Scientist: The target is a Nudix hydrolase domain-containing protein from Cellvibrionales: MKNLSTKHYKTARCILYAEDKFLLAIHHHAKAKSKGKWGLPGGRTESGEHLEDTVRRELTEELKIHVGDLHKIGDYPHNDRWHRIYGAECHGQIQSFDRKELQEIAWYSLDQVFGLHESHQLHAGWEYAAMCEFERILNPVELI

The starting nanobody, numbered sequentially along its chain, is: EVQLVESGGGLVQAGGSLRLSCVASGISSWDGILAWYRQPPGNERDWVATIYNSRTAYADSVKGRFTVSRDNAKNTLYLQMNSLEPEDTATYYCWDITRFIWGQGTLVTVSS

Folding the sequences together gives this model.
Amino acid sequence: MKNLSTKHYKTARCILYAEDKFLLAIHHHAKAKSKGKWGLPGGRTESGEHLEDTVRRELTEELKIHVGDLHKIGDYPHNDRWHRIYGAECHGQIQSFDRKELQEIAWYSLDQVFGLHESHQLHAGWEYAAMCEFERILNPVELI
Amino acid sequence: EVQLVESGGGLVQAGGSLRLSCVASGISSWDGILAWYRQPPGNERDWVATIYNSRTAYADSVKGRFTVSRDNAKNTLYLQMNSLEPEDTATYYCWDITRFIWGQGTLVTVSS
């Protein structure tokens, strides 16, 4: 039996932002209750991997993209696991995605993400809150 | 409506300790995913710690020095800050992630 306190499996996820929109994806789950729910691209850390390297590897594998600076949003809980959340600006078009990993991708405005949140269509339930924090980092409070 | 109010900030010498409090009003049972963030002067807001039920997570820069906790009877979130360094100087904010409510912040200044 695994002891979660002594073996820290972490997941790294990325909020991708472009032109006032955020990327969401549906990961394949053959038997999970989360089937068809919108979540963030990313995945589990491999042995010896730093969390930033995890998210960069997952973005390459799932979306065939590379990003510049990663902004750390925080660690948020879901299903007895901590998820490290980063934000990044996406400067190129996503031309394709790995259909073995992802069922679908779509770009949503923050208002549309809120609609998904209110209708329980978000995988973890904190995606909207994390996106709001990233937007504040990108657009700091105006000076008085 | 629910409001969050931080307190306990102030001026402290390097190596010292402070305990921050965040009290929720307008709610009878304060549950959810709660966090501390901080904004150093002239810099971006940074994540510090998250608490959900009994589980906690910390930014690497504070792990081992800061402890987040909650007192459900008082609807209060705490941040115990030990071994403070000048780099810990910031306005500290509590955040109810579940309800999307921020506090107004409390300033911590760590002098060398």
């Amino acid at each position: 039996m695994k002891n979660l306190s002594t073996k820290h499996y972490k997941t790294a996820r990325c909020i991708l932002y472009a032109e006032d929109k955020f990327l969401l994806a549906i990961h394949h789950h053959a038997k999970a209750k989360s089937k068809g729910k919108w979540g963030l691209p990313g995945g589990r850390t491999e042995s010896g991997e730093h969390l930033e390297d995890t998210v960069r590897r997952e973005l390459t594998e799932e979306l065939k993209i590379h990003v510049g600076d990663l902004h750390k949003i925080g660690d948020y809980p879901h299903n007895d696991r901590w998820h490290r959340i980063y934000g990044a600006e996406c400067h190129g078009q996503i031309q394709s995605f790995d259909r073995k990993e992802l069922q679908e991708i779509a770009w949503y405005s923050l208002d549309q993400v809120f609609g998904l949140h209110e209708s329980h269509q978000l995988h973890a339930g904190w995606e909207y809150a994390a996106m709001c924090e990233f937007e504040r980092i990108l657009n700091p409070v105006e000076l008085i | 409506e629910v409001q969050l109010v931080e307190s306990g900030g102030g001026l402290v010498q390097a190596g010292g300790s402070l305990r921050l409090s965040c009290v929720a009003s307008g709610i009878s049972s304060w549950d959810g995913i709660l966090a501390w963030y901080r904004q150093p002067p002239g810099n971006e807001r940074d994540w510090v710690a998250t608490i959900y039920n009994s589980r906690t997570a910390y930014a690497d820069s504070v792990k081992g020095r800061f402890t987040v906790s909650r007192d459900n009877a008082k609807n209060t979130l705490y941040l115990q800050m030990n071994s403070l360094e000048p780099e810990d100087t910031a306005t500290y904010y509590c955040w109810d992630i579940t309800r999307f409510i921020w506090g107004q912040g409390t300033l911590v200044t760590v002098s060398s």

Colleague: All the structures and binding effects we discuss are computed, not measured.

Scientist: The first step is F100W, in the binder's CDR3. What happens?

Colleague: F100 rests against target A129 and C132. With tryptophan there, the design ranks far worse. No reliable binding pose emerges, so I can only infer that the double ring is too bulky for this helical patch.

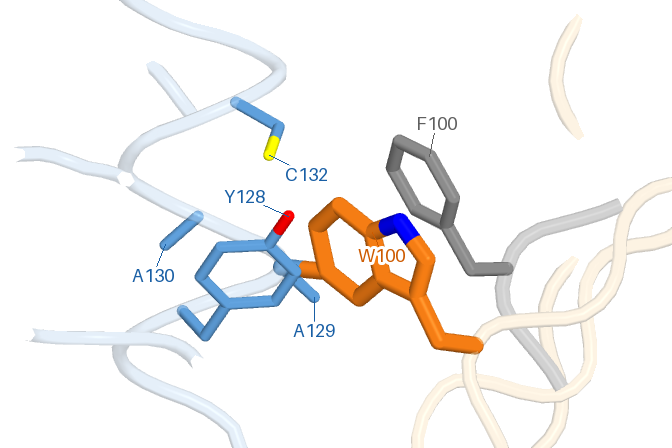
F100W near target Y128, A129 and C132, with the old side chain gray, the new one orange and target residues blue. Here and below, any dashes link polar atoms that lie close in one sampled model; only those that persist from model to model count as bonds in the text.

Scientist: What about T56V and A57S together, in CDR2?

Colleague: T56 only grazes target W82, while A57 lies against D75 and W82. The pair ranks far better and becomes the best design so far. V56 remains peripheral, and binder R55 loses its packing on W82. S57 keeps alanine's contacts and adds a hydrogen bond to D75. A hydroxyl suits that carboxylate and may explain the gain, though neither mutation is tested alone.

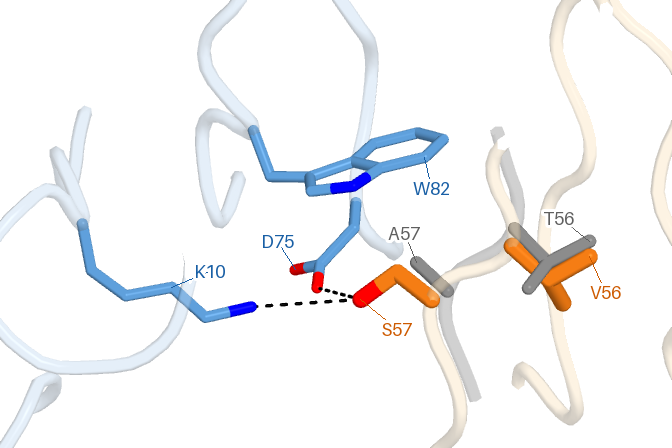
T56V and A57S beside target K10, D75 and W82.

Scientist: How does I33V, in CDR1, fare on that design?

Colleague: I33 touches target P77. Shortening it is predicted to be very harmful here, so isoleucine stays. The variant has no dependable pose, and the contacts don't explain why one carbon matters so much.

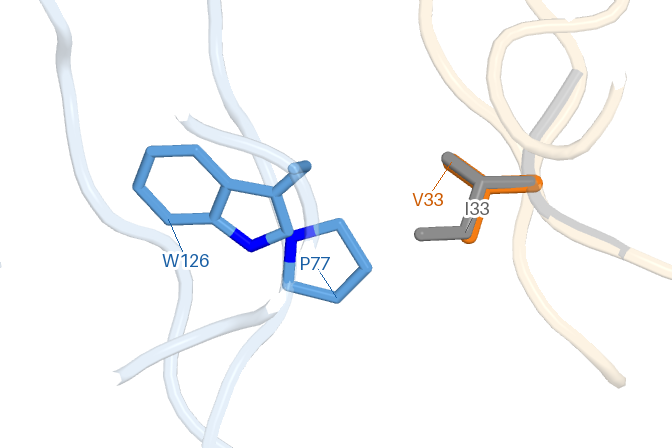
I33V laid onto the earlier design's pose, near target P77 and W126.

Scientist: S57G removes the side chain that bonds to target D75 and meets W82. What follows?

Colleague: It is predicted to bind much more weakly, and its placement is uncertain. Glycine offers no hydroxyl and makes the backbone more flexible, either of which could be costly.

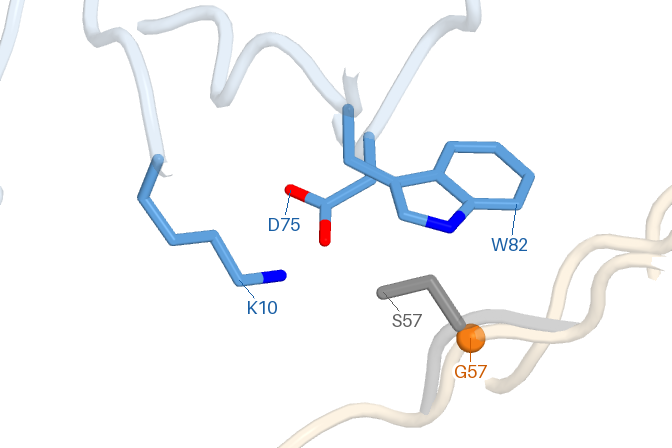
S57G superimposed on the earlier pose, with target K10, D75 and W82.

Scientist: And R55M, nearby in CDR2?

Colleague: R55 hydrogen-bonds to the backbone of target D80. Methionine ranks far better and is carried forward. It gives up that bond but packs against both D80 and W82. A flexible, nonpolar chain probably suits the tryptophan ring, and it has no charge to pull out of water.

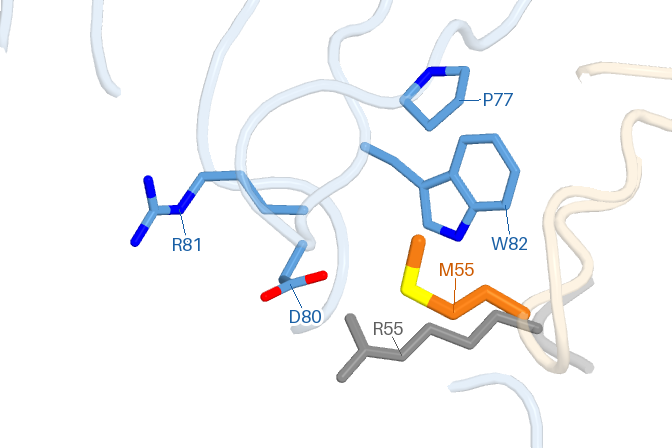
R55M among target P77, D80, R81 and W82.

Scientist: What does M55R combined with S57I do?

Colleague: M55 covers target D80 and W82. In this design, S57 hydrogen-bonds to target Y9 and D75 and also touches W82. The combination ranks far worse, with no convincing pose. Arginine is already the poorer choice at 55, but it allows a defined pose alongside S57, which suggests that the branched, nonpolar isoleucine adds trouble of its own.

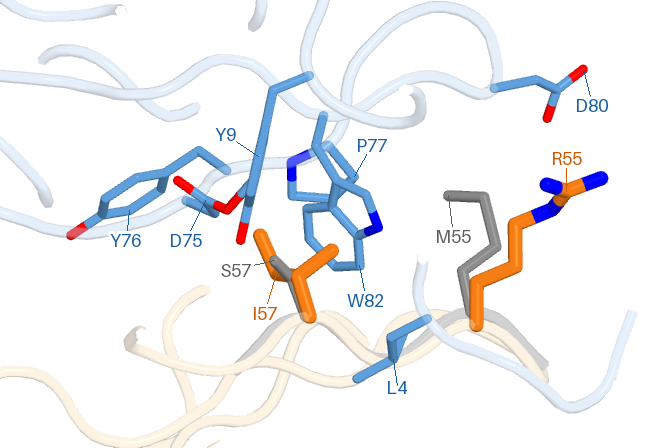
M55R and S57I laid onto the earlier pose, near target Y9, D75, D80 and W82.

Scientist: Binder Y52, also in CDR2, leans on target P77. How does Y52W compare?

Colleague: It ranks about the same, so tyrosine stays. Tryptophan meets P77 too. Aromatic faces pair well with proline rings, and the larger one apparently adds nothing useful.

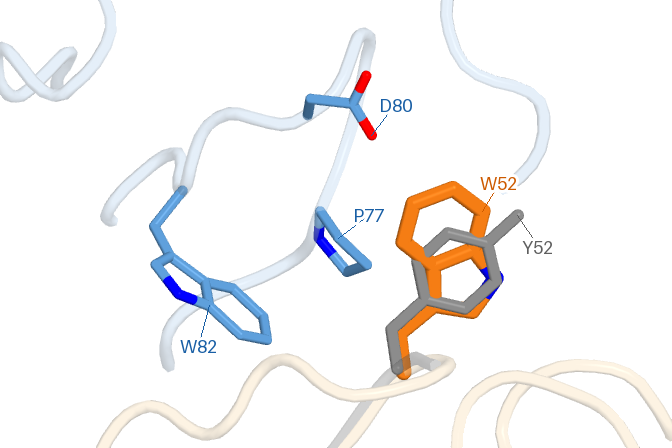
Y52W with target P77, D80 and W82.

Scientist: Back in CDR3, what comes of F100S?

Colleague: In the best design so far, F100 contacts target H117, Y128 and A129. Serine is predicted to be harmful. It makes no lasting contact with the target, probably because it is too short and polar to cover that patch.

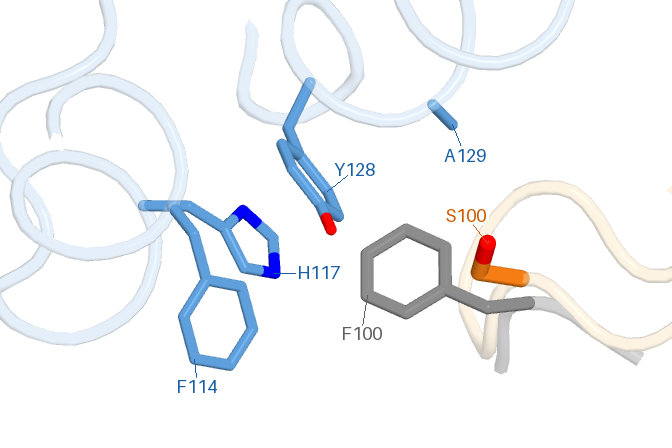
F100S facing target F114, H117, Y128 and A129.

Scientist: The next step is S57Y, replacing the serine that bonds to target Y9 and D75 and sits against W82. How does it rank?

Colleague: Far worse, and no trustworthy pose is found. Tyrosine has a hydroxyl too, but carries it at the end of a large ring, which likely cannot fit where serine does.

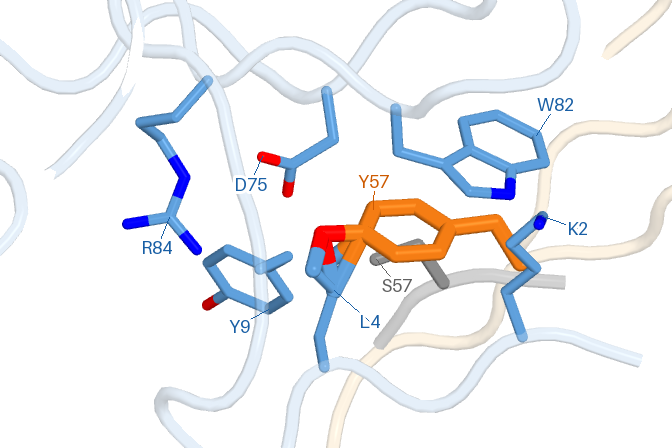
S57Y near target Y9, D75, W82 and R84.

Scientist: What if F100L replaces the ring that touches target H117, Y128 and A129?

Colleague: That design is predicted to bind more tightly and becomes the best so far. Leucine keeps the Y128 and A129 contacts, and elsewhere the binder's framework E44 gains a hydrogen bond to target H71. A medium-sized hydrophobic side chain may let the whole nanobody settle more comfortably.

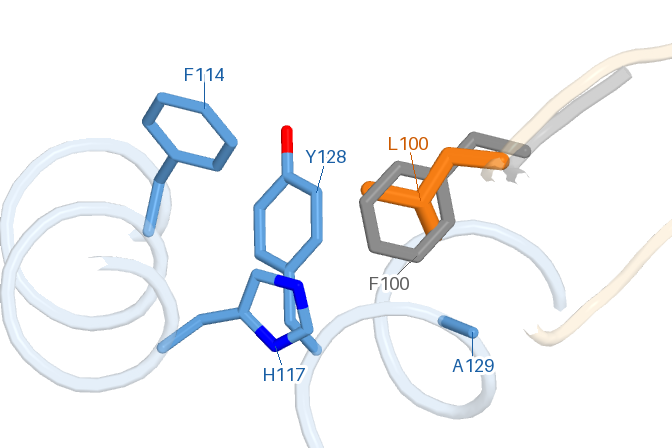
F100L beside target F114, H117, Y128 and A129.

Scientist: With M55 and L100 in place, I33 still touches target P77. What does I33V do now?

Colleague: This time it is predicted to be harmless, though it brings no gain and isn't kept. Valine still reaches P77, and binder L100 picks up a contact with target F114. The contrast with the earlier step suggests that the effect depends on the rest of the binder, or that the earlier design's pose is less secure.

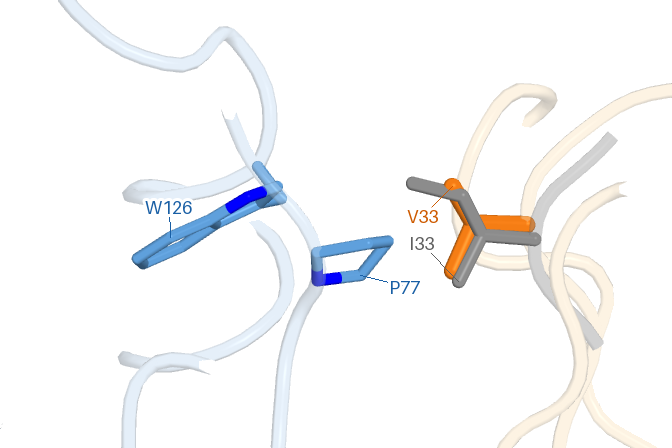
I33V next to target P77 and W126.

Scientist: How about S57G together with I97T in CDR3?

Colleague: S57 bonds to target D75 and touches W82, while I97 rests on target Y76. The pair ranks far worse. Glycine only brushes D75 and W82, threonine contacts Y76 and A129, and binder R45 loses its salt bridge to target E133. Since S57G alone is predicted to be very harmful in an earlier design, it could account for this, leaving threonine's own effect unknown.

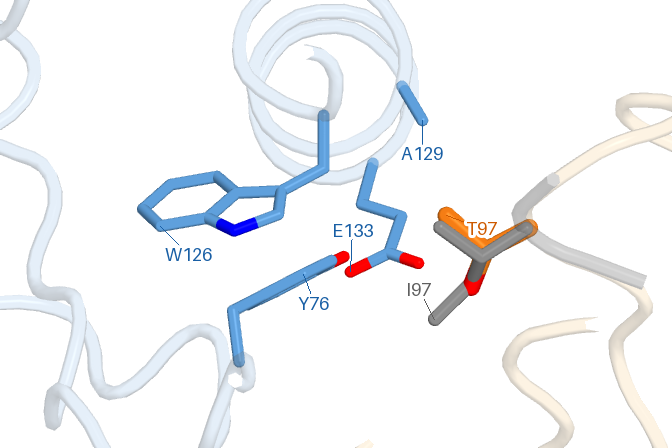
I97T with target Y76, W126, A129 and E133.

Scientist: And exchanging two CDR2 residues, with T50Y and Y52T?

Colleague: T50 hydrogen-bonds to the backbone of target D75 and packs against W82, and Y52 lies on P77. The exchange is predicted to weaken binding greatly, and it leaves the pose unresolved. Tyrosine might crowd the target strand, or threonine might leave the proline uncovered, but this step cannot separate the two.

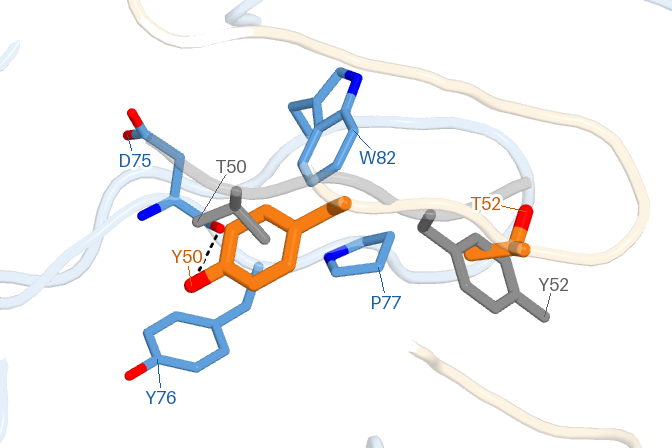
T50Y and Y52T along target D75, Y76, P77 and W82.

Scientist: Binder L100 sits against target Y128 and A129. What is the effect of L100Q?

Colleague: It ranks far worse. Glutamine reaches the same residues, but the bond from binder E44 to target H71 disappears. Touching the patch seems insufficient: a polar amide probably pays for shedding water without finding a hydrogen-bond partner.

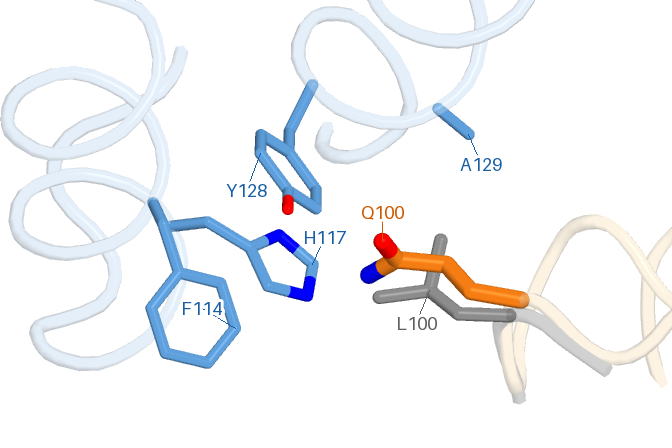
L100Q near target F114, H117, Y128 and A129.

Scientist: What about W95F, where the CDR3 tryptophan touches target A129?

Colleague: It is predicted to bind more weakly, so tryptophan stays. Phenylalanine still meets A129, but binder Y37 loses its hydrogen bond to the backbone of target I73, and E44 loses its bond to H71. The larger ring may help hold the framework at a suitable angle to that target strand.

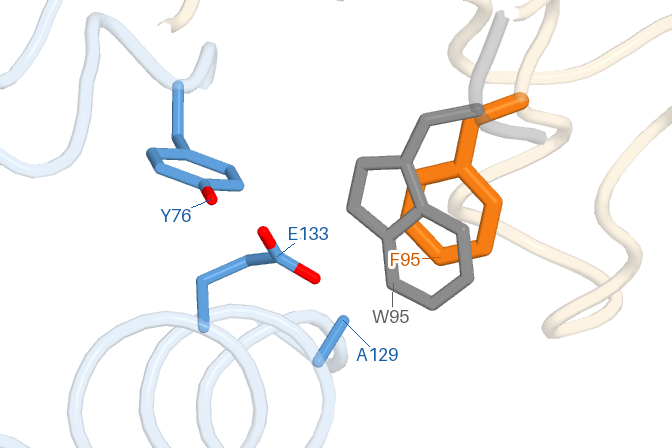
W95F beside target Y76, A129 and E133.

Scientist: Which design is best overall?

Colleague: The one carrying R55M, T56V, A57S and F100L. It ranks far better than the start, and its interface is predicted with confidence. Its sequence is: EVQLVESGGGLVQAGGSLRLSCVASGISSWDGILAWYRQPPGNERDWVATIYNSMVSYADSVKGRFTVSRDNAKNTLYLQMNSLEPEDTATYYCWDITRLIWGQGTLVTVSS

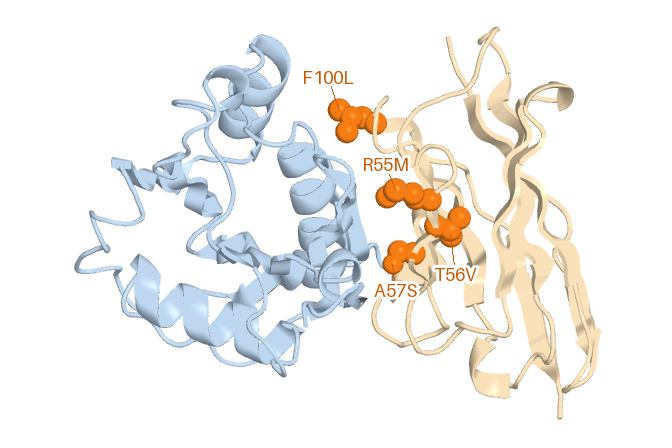
The final complex, with the target pale blue, the binder pale orange and the side chains changed from the start as orange spheres.

Scientist: So what does this target want from a binder?

Colleague: Around target D75, D80 and W82, the predictions favor a small hydrogen-bonding serine at binder position 57 and methionine over arginine at 55, with T50 bonding to the target backbone. Target P77 accepts either tyrosine or tryptophan at binder 52, and isoleucine is the safer choice at 33. At the helix bearing target Y128 and A129, the predictions favor a medium hydrophobic leucine at binder 100 and a large tryptophan at 95.

The binder's framework also carries much of the modelled interface, although no mutation tests it. Y37, E44 and W47 engage the target strand from H71 to Y76, while R45 pairs with target E133 and W102 rests on R136.

The predictions argue against glycine or bulky residues at 57, tryptophan or polar serine and glutamine at 100, a smaller ring at 95, and exchanging the side chains at 50 and 52.